Student: Here is the target, a phytochelatin synthase family protein from Nostocales, or possibly one domain of it: MSIRVEHFDKPSMTLEAFTREVEAAVCDENDVHILNFNTRIAHENPSLEGGHFSLLADYEPETQEITIADTNPKRYTRFWKCPIGRIYAACVDKDSSSNRSRGMIVLRRKEKVNLAGNGVVHPAEIALNALHSE

And here is the starting binder, a nanobody numbered sequentially along its chain: QVQLVESGGGLVQPGGRLRLSCAASGFTLGIRKTQWYRQSPGTERELVAAIFRKGGIPDYGDSVKGRFTISRDNAKTTVYLEMNSLKPEDTATYYCSAIEGPTEYWGRGTQVTVSS

In silico complex, binder last:
């Protein structure tokens, strides 16, 4: 397994670059993309808590909507859609704990992993374990 | 030539089970999502289940959660729908669809009839 951490505070990580990565990623079953984003920005709701980790599931180029999967070991996966520009902005947001932008974590696996509910590992647990292994 | 071929439909008693298959061929850019829809006469087509290429993540309609399971074979050419605890209300023509790029492709459908 290999891990790539992408903070969105670099000049090279533009909305265009993120969109190209997402377009390629949704046809690639080998990698897992975990998005780290500000929920207030992503859901346009200032009463929400700050950071969250969720899985990239799909992207529709014609509508420019990204589909995000919130997996839970005890519940069925919850899917929601968001304009890709809004998710990008939510990932650019600064994470106070690291003093860097949020972003994404890309995991390359040897074997398929079931990421749907009922016993799958929570995206936040995957991300925290990956960061500690750094 | 793009083709989706459903199979596995038939007549089954209430409480029974069936496995539907959707075999895909001719796709060049890569399918990013495969779906099962169903339709009975006089109704609108209803999403039953979907599986995303990315991570193999399944999605289900509320009426089938806990009873149906969507999966994909290791070669990624066939998508299955395992249907358990079948009810008369599950009687419908089941259609496979696949999304490649901006285009949605459809199979011809397979009939499932749940009746005593």

Where do they meet?

Tutor: Every structure, gain, loss and tie we discuss is a computational estimate, not a measurement. The site centers on the target's strand from L55 to E60, which offers nonpolar L55 and A57, near F79, and acidic D58 and E60. Around it lie the stretch from A25 to E29 and a loop bearing Y76.

The binder's R32, in CDR1, forms salt bridges with target D58 and E60. In CDR2, F52 and I57 rest against target A57 and F79, while R53 and K54 reach toward the stretch around target C27. The binder's framework meets target Y76.

Student: Can R32->N, I57->M and D59->L together be regarded as beneficial for engaging the target?

Tutor: No, they are predicted to be highly detrimental, and the variant has no reliable placement. Binder R32 supplies two salt bridges and a hydrogen bond to the backbone of target Y59, and short, neutral asparagine is unlikely to replace them. But binder I57 and D59 both touch target F79, so any of the swaps could contribute. The starting design stays.

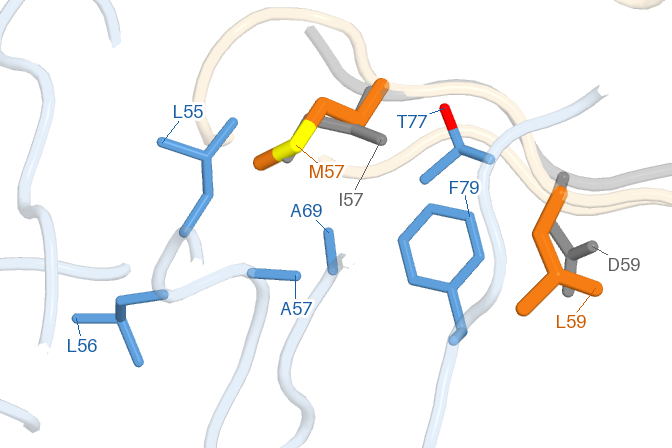
Binder swaps I57->M and D59->L near target A57, A69 and F79, with old side chains gray, new ones orange and target residues blue. Each close-up shows one of several predicted models, with close polar atoms joined by dashes; the text counts only contacts that most of the models share.

Student: Does F52->G leave binding intact?

Tutor: No, it severely impairs predicted binding, and no trustworthy complex emerges. The binder's F52 ring lies against target A57, D58 and F79. Glycine has no side chain, so it probably leaves a hole in the middle of the interface.

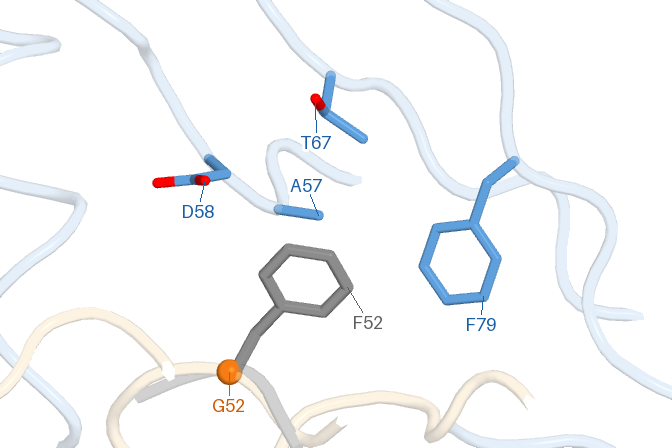
Binder F52->G, laid onto the earlier pose, with target A57, D58, T67 and F79.

Student: Do K54->A, I57->L and T103->G give the target a stronger partner?

Tutor: Yes, a stronger one is predicted, and this becomes the best design so far. Binder K54 has many neighbors, including hydrogen bonds to target H33 and the backbone of D31, whereas alanine touches only target A57. Binder L57 keeps target A57 and F79 and trades A69 for L55. Position 103, in CDR3, makes no lasting contact either way.

Meanwhile, binder R53 gains contact with target D28 and a salt bridge to E29, which binder N74 also hydrogen-bonds. Removing the lysine may let the loop settle better, but no single swap can take the credit.

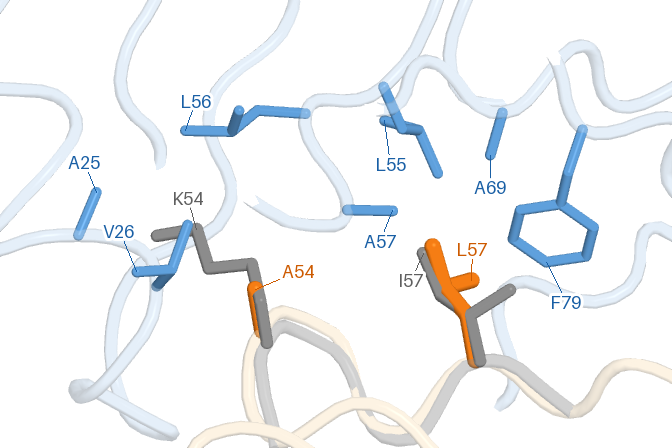
Binder K54->A and I57->L with target V26, L55, A57, A69 and F79.

Student: Does F52->Y undermine what the best design so far does well?

Tutor: Yes, it badly undermines predicted binding, leaving the pose uncertain. Tyrosine adds only a hydroxyl to the ring that sits on target A57, D58 and F79. That spot may lack either room or a hydrogen-bonding partner for it.

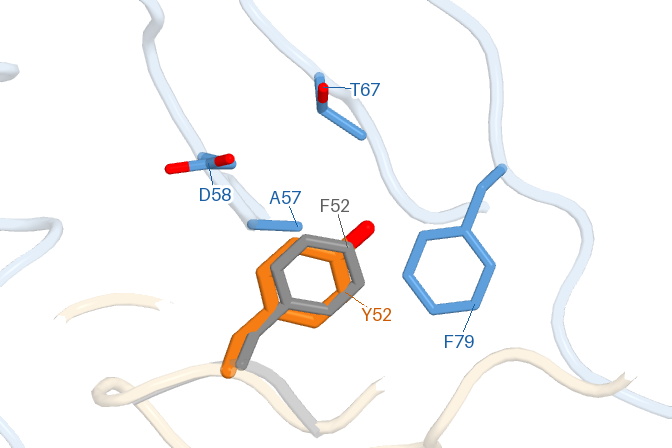
Binder F52->Y, overlaid on the earlier pose, with target A57, D58, T67 and F79.

Student: Does G55->A leave binding unchanged?

Tutor: No, predicted binding goes up, and this is now the best design so far. The glycine grazes target D31 and L115, and the alanine grazes V32 and L115, so contacts hardly explain the gain. Alanine allows fewer backbone shapes and may steady CDR2.

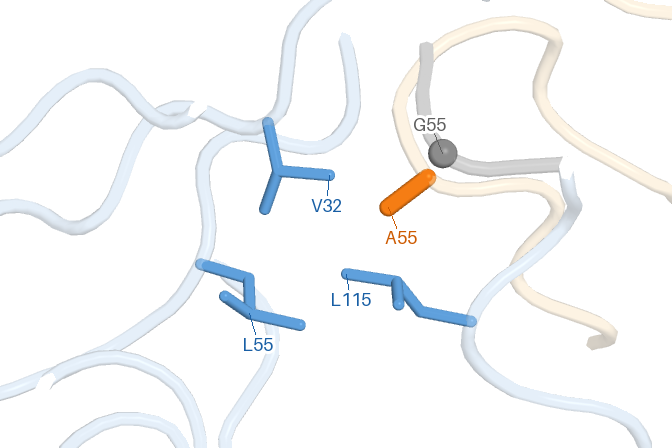
Binder G55->A with target V32, L55 and L115.

Student: Would a variant with G30->P, K33->V and P102->T outcompete the best design so far?

Tutor: No, it is predicted to lose by a wide margin. In the best design so far, CDR1's K33 forms a salt bridge with target D58, which valine only brushes. Binder P30 loses glycine's faint touch on target C27, while T102 gains contact with E62. The binder shifts, and its Y60 and K65 come off target Y76. The lost charge pair is a plausible cause, though it isn't isolated here.

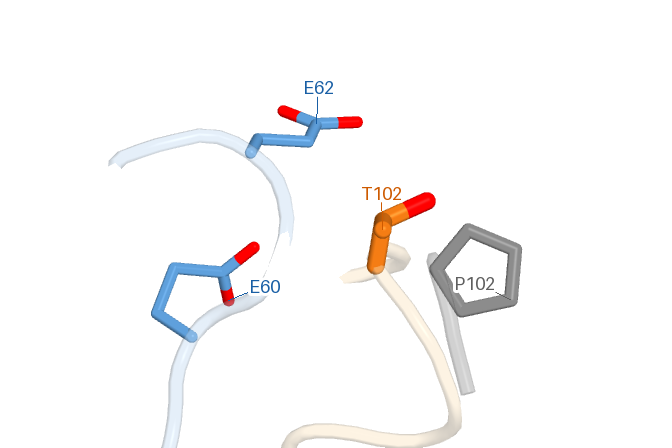
Binder P102->T with target E60 and E62.

Student: Can G30->P, P58->L and I99->K be regarded as beneficial?

Tutor: No, together they are predicted to be inconsequential, so we don't keep them. Binder P30 settles against target C27, and K99 gives CDR3 a salt bridge to target E60. But L58 gives up proline's contact with target A116 and only skims R78 and F79. The pose moves, separating binder Y60 from target Y76. Gains and losses may cancel.

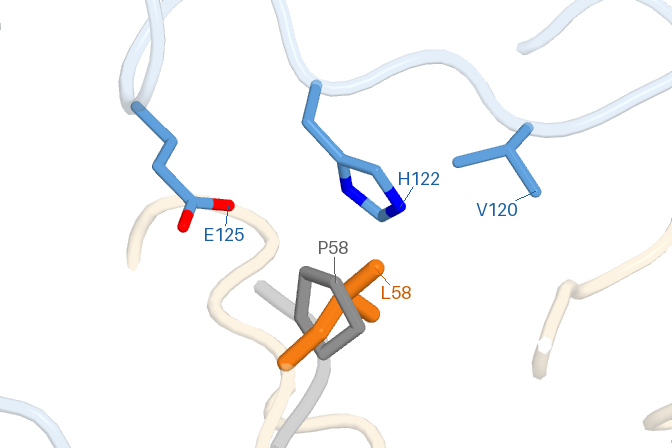
Binder P58->L, with the old binder laid onto the new pose, and target V120, H122 and E125.

Student: Do G30->P, I99->K and P102->T leave binding intact?

Tutor: Yes, predicted binding is essentially untouched, and the best design so far stands. Binder P30 again meets target C27, K99 pairs with E60, and T102 touches P61 and E62, while binder R53 loses target V26. Extra contacts evidently need not help. Since G30->P and P102->T are tolerated here, suspicion for the earlier loss falls more on K33->V.

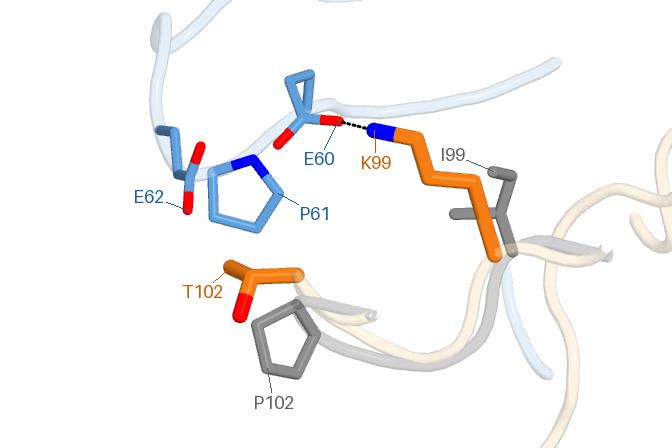
Binder P102->T and I99->K with target E60, P61 and E62.

Student: Do R32->K, P58->T and D59->V give the target a stronger partner?

Tutor: No, a much weaker one is predicted. Binder K32 retains the links to target D58 and the Y59 backbone, but loses the E60 salt bridge and the contact with V26. Arginine's broad charged group may span both acids better than lysine's single amine. However, binder T58 also loses target A116, and Y60 leaves Y76, so the cause is unsettled. Binder V59 still touches target F79.

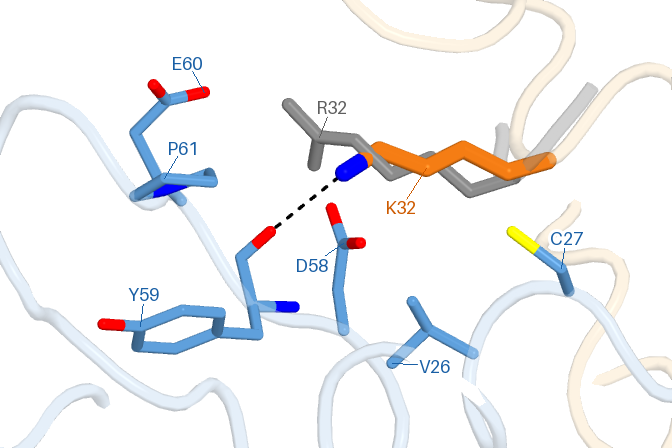
Binder R32->K with target V26, D58, Y59 and E60.

Student: Does K33->V alone undermine the best design so far?

Tutor: Yes, the predicted loss is large, with no dependable pose. Valine is short and uncharged and cannot pair with target D58. That suggests this acid needs binder K33 even with R32 present.

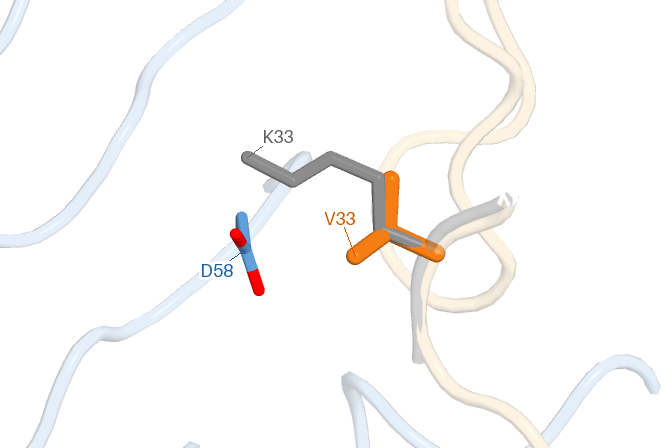
Binder K33->V, superposed on the earlier pose, with target D58.

Student: Do A54->K, A55->G and L57->I leave binding unchanged?

Tutor: No, predicted binding goes down sharply. These swaps restore the starting CDR2. Binder K54 recovers its hydrogen bonds to target H33 and the D31 backbone, G55 lightly touches several residues, and I57 adds target L115. Yet binder R53 loses target V26 and D28. More contacts again fail to mean a better design, and because G103 remains, T103->G cannot account for the earlier progress by itself.

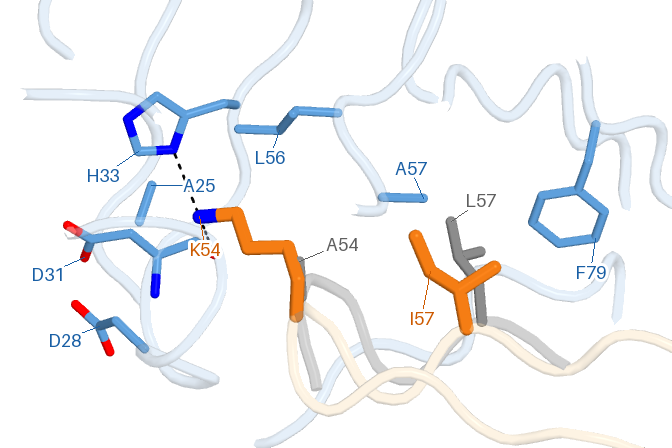
Binder A54->K and L57->I with target D31, H33, A57 and F79.

Student: Would the F52->V variant outcompete the best design so far?

Tutor: No, it is expected to lose heavily, and its placement is unreliable. Valine is nonpolar but probably too short to cover target A57, D58 and F79 as the ring does. With glycine and tyrosine also faring poorly, the position seems to require a close fit.

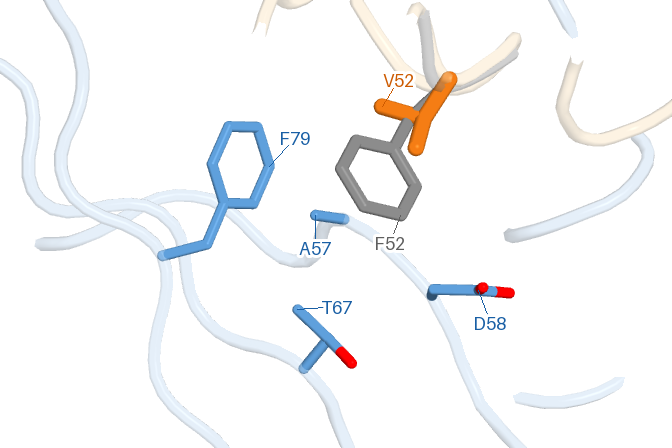
Binder F52->V with target A57, D58, T67 and F79.

Student: Can G30->D be regarded as beneficial?

Tutor: No, it is predicted to be inconsequential, and we keep glycine. Either residue only grazes target C27, so this CDR1 position seems peripheral. Binder R53 loses target V26 and D28 at no evident cost, which cautions against blaming other losses on those two contacts.

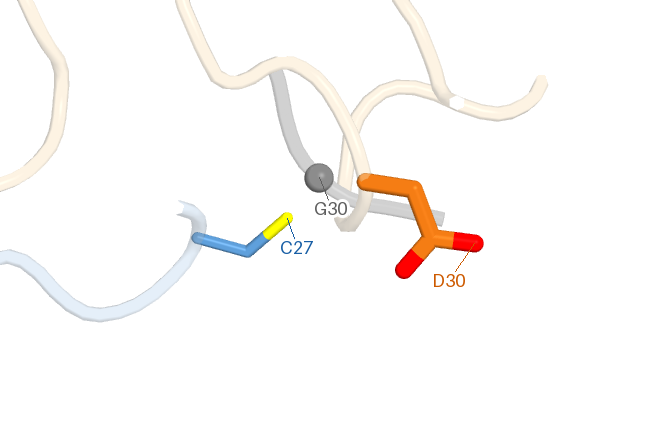
Binder G30->D with target C27.

Student: Do R32->G, L57->I and D59->G leave binding intact?

Tutor: No, they greatly impair predicted binding. Binder G32 keeps none of arginine's contacts, I57 loses target F79, and G59 only brushes T77 and F79. The pose shifts, with binder R53 leaving target C27, D28 and E29 to pair with D58. It may be filling in for R32, but the variant as a whole does not recover.

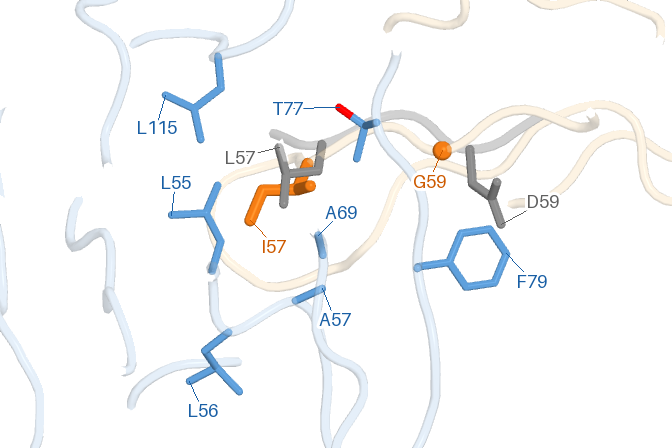
Binder L57->I and D59->G with target L55, A57, T77 and F79.

Student: Does A55->L give the target a stronger partner?

Tutor: No, a weaker one is predicted. The leucine makes real contact with the target's L55 and A57, where alanine only skims V32 and L115. But binder R53 stops packing against target V26, D28 and E29, though it gains a hydrogen bond to the C27 backbone. The added bulk probably nudges CDR2 out of its preferred seat.

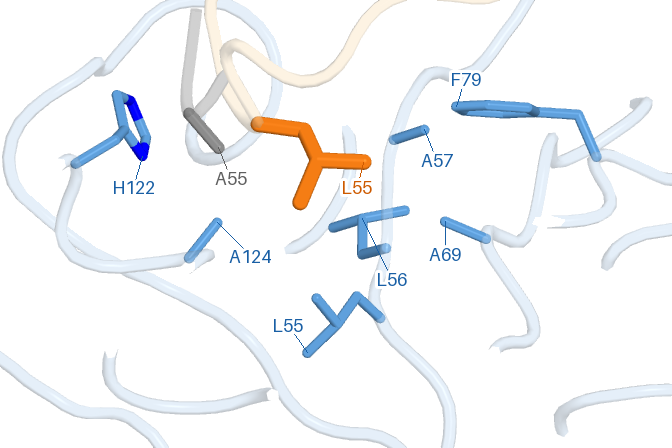
Binder A55->L with target L55, A57, A69 and F79.

Student: Do R32->Y, A55->L and D59->F undermine the best design so far?

Tutor: Yes, severely in the prediction, and no convincing pose appears. Tyrosine cannot form R32's salt bridges with target D58 and E60, A55->L is already unfavorable alone, and phenylalanine adds bulk where binder D59 meets target F79. Their shares can't be separated.

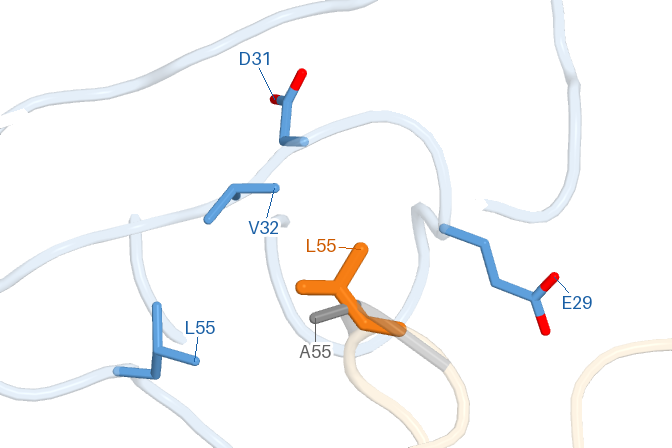
Binder A55->L with target E29, D31, V32 and L55.

Student: Do R32->P, F52->M and G56->A leave binding unchanged?

Tutor: No, predicted binding falls a long way. Binder P32 has no lasting target contact, M52 keeps target A57 and F79 but loses D58, and A56 just grazes K112. The binder repositions, and R53 again leaves the target's C27 to E29 stretch for D58. Both variants showing that move lack R32, suggesting that it helps fix the orientation.

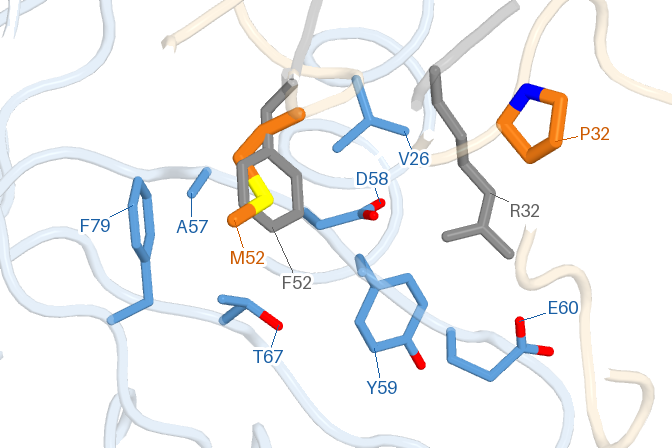
Binder F52->M and R32->P with target V26, A57, D58, E60 and F79.

Student: Would a variant with F52->Y, A55->P and G56->K outcompete the best design so far?

Tutor: No, it is expected to lose badly, with no credible placement. F52->Y alone already disrupts the modelled complex, so we learn little about the others. Proline at 55 and lysine at 56 could also strain the CDR2 turn, where the original residues have little or no target contact.

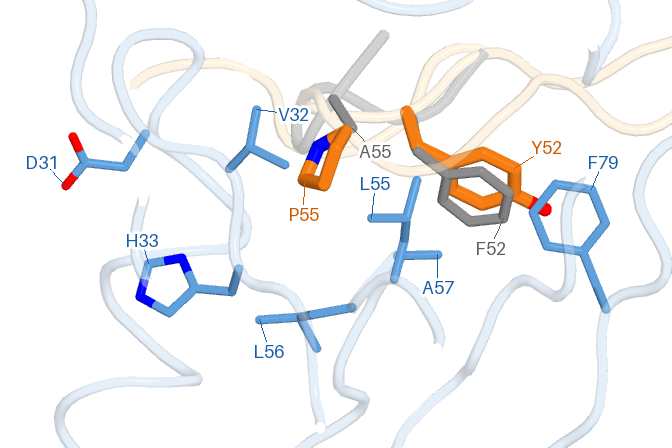
Binder F52->Y and A55->P, laid onto the earlier pose, with target V32, L55, A57 and F79.

Student: Which design is best overall?

Tutor: The one carrying K54->A, G55->A, I57->L and T103->G. It has a confidently modelled interface and is predicted to bind far better than the start: QVQLVESGGGLVQPGGRLRLSCAASGFTLGIRKTQWYRQSPGTERELVAAIFRAAGLPDYGDSVKGRFTISRDNAKTTVYLEMNSLKPEDTATYYCSAIEGPGEYWGRGTQVTVSS

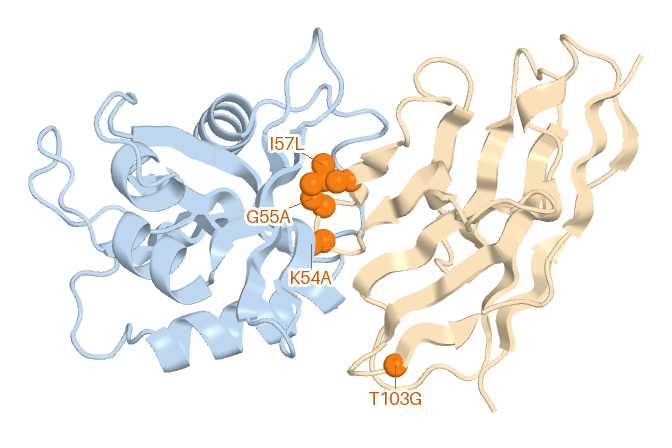
The whole final complex, with the target pale blue, the binder pale orange and the side chains that differ from the start as orange spheres.

Student: So what does this target want from a binder?

Tutor: The predictions favor positive charge facing target D58 and E60, supplied by binder R32 and K33. The evidence for K33 comes from a single swap, while R32 is only ever replaced alongside other residues. They also favor phenylalanine at binder 52, against target A57 and F79, over glycine, valine or tyrosine.

In the rest of CDR2, they favor alanine at 55, along with alanine at 54 and leucine at 57, though those two are never assessed separately. The best design also has R53 paired with target E29, P58 on A116, D59 on F79, and framework Y60, K65 and G66 at Y76, but their individual worth is unknown.

Binder positions 30, 99 and 102 tolerate some changes without a predicted gain. The predictions argue against removing the CDR1 charges, reshaping the ring at 52, crowding position 55, or judging a swap by how many contacts it adds.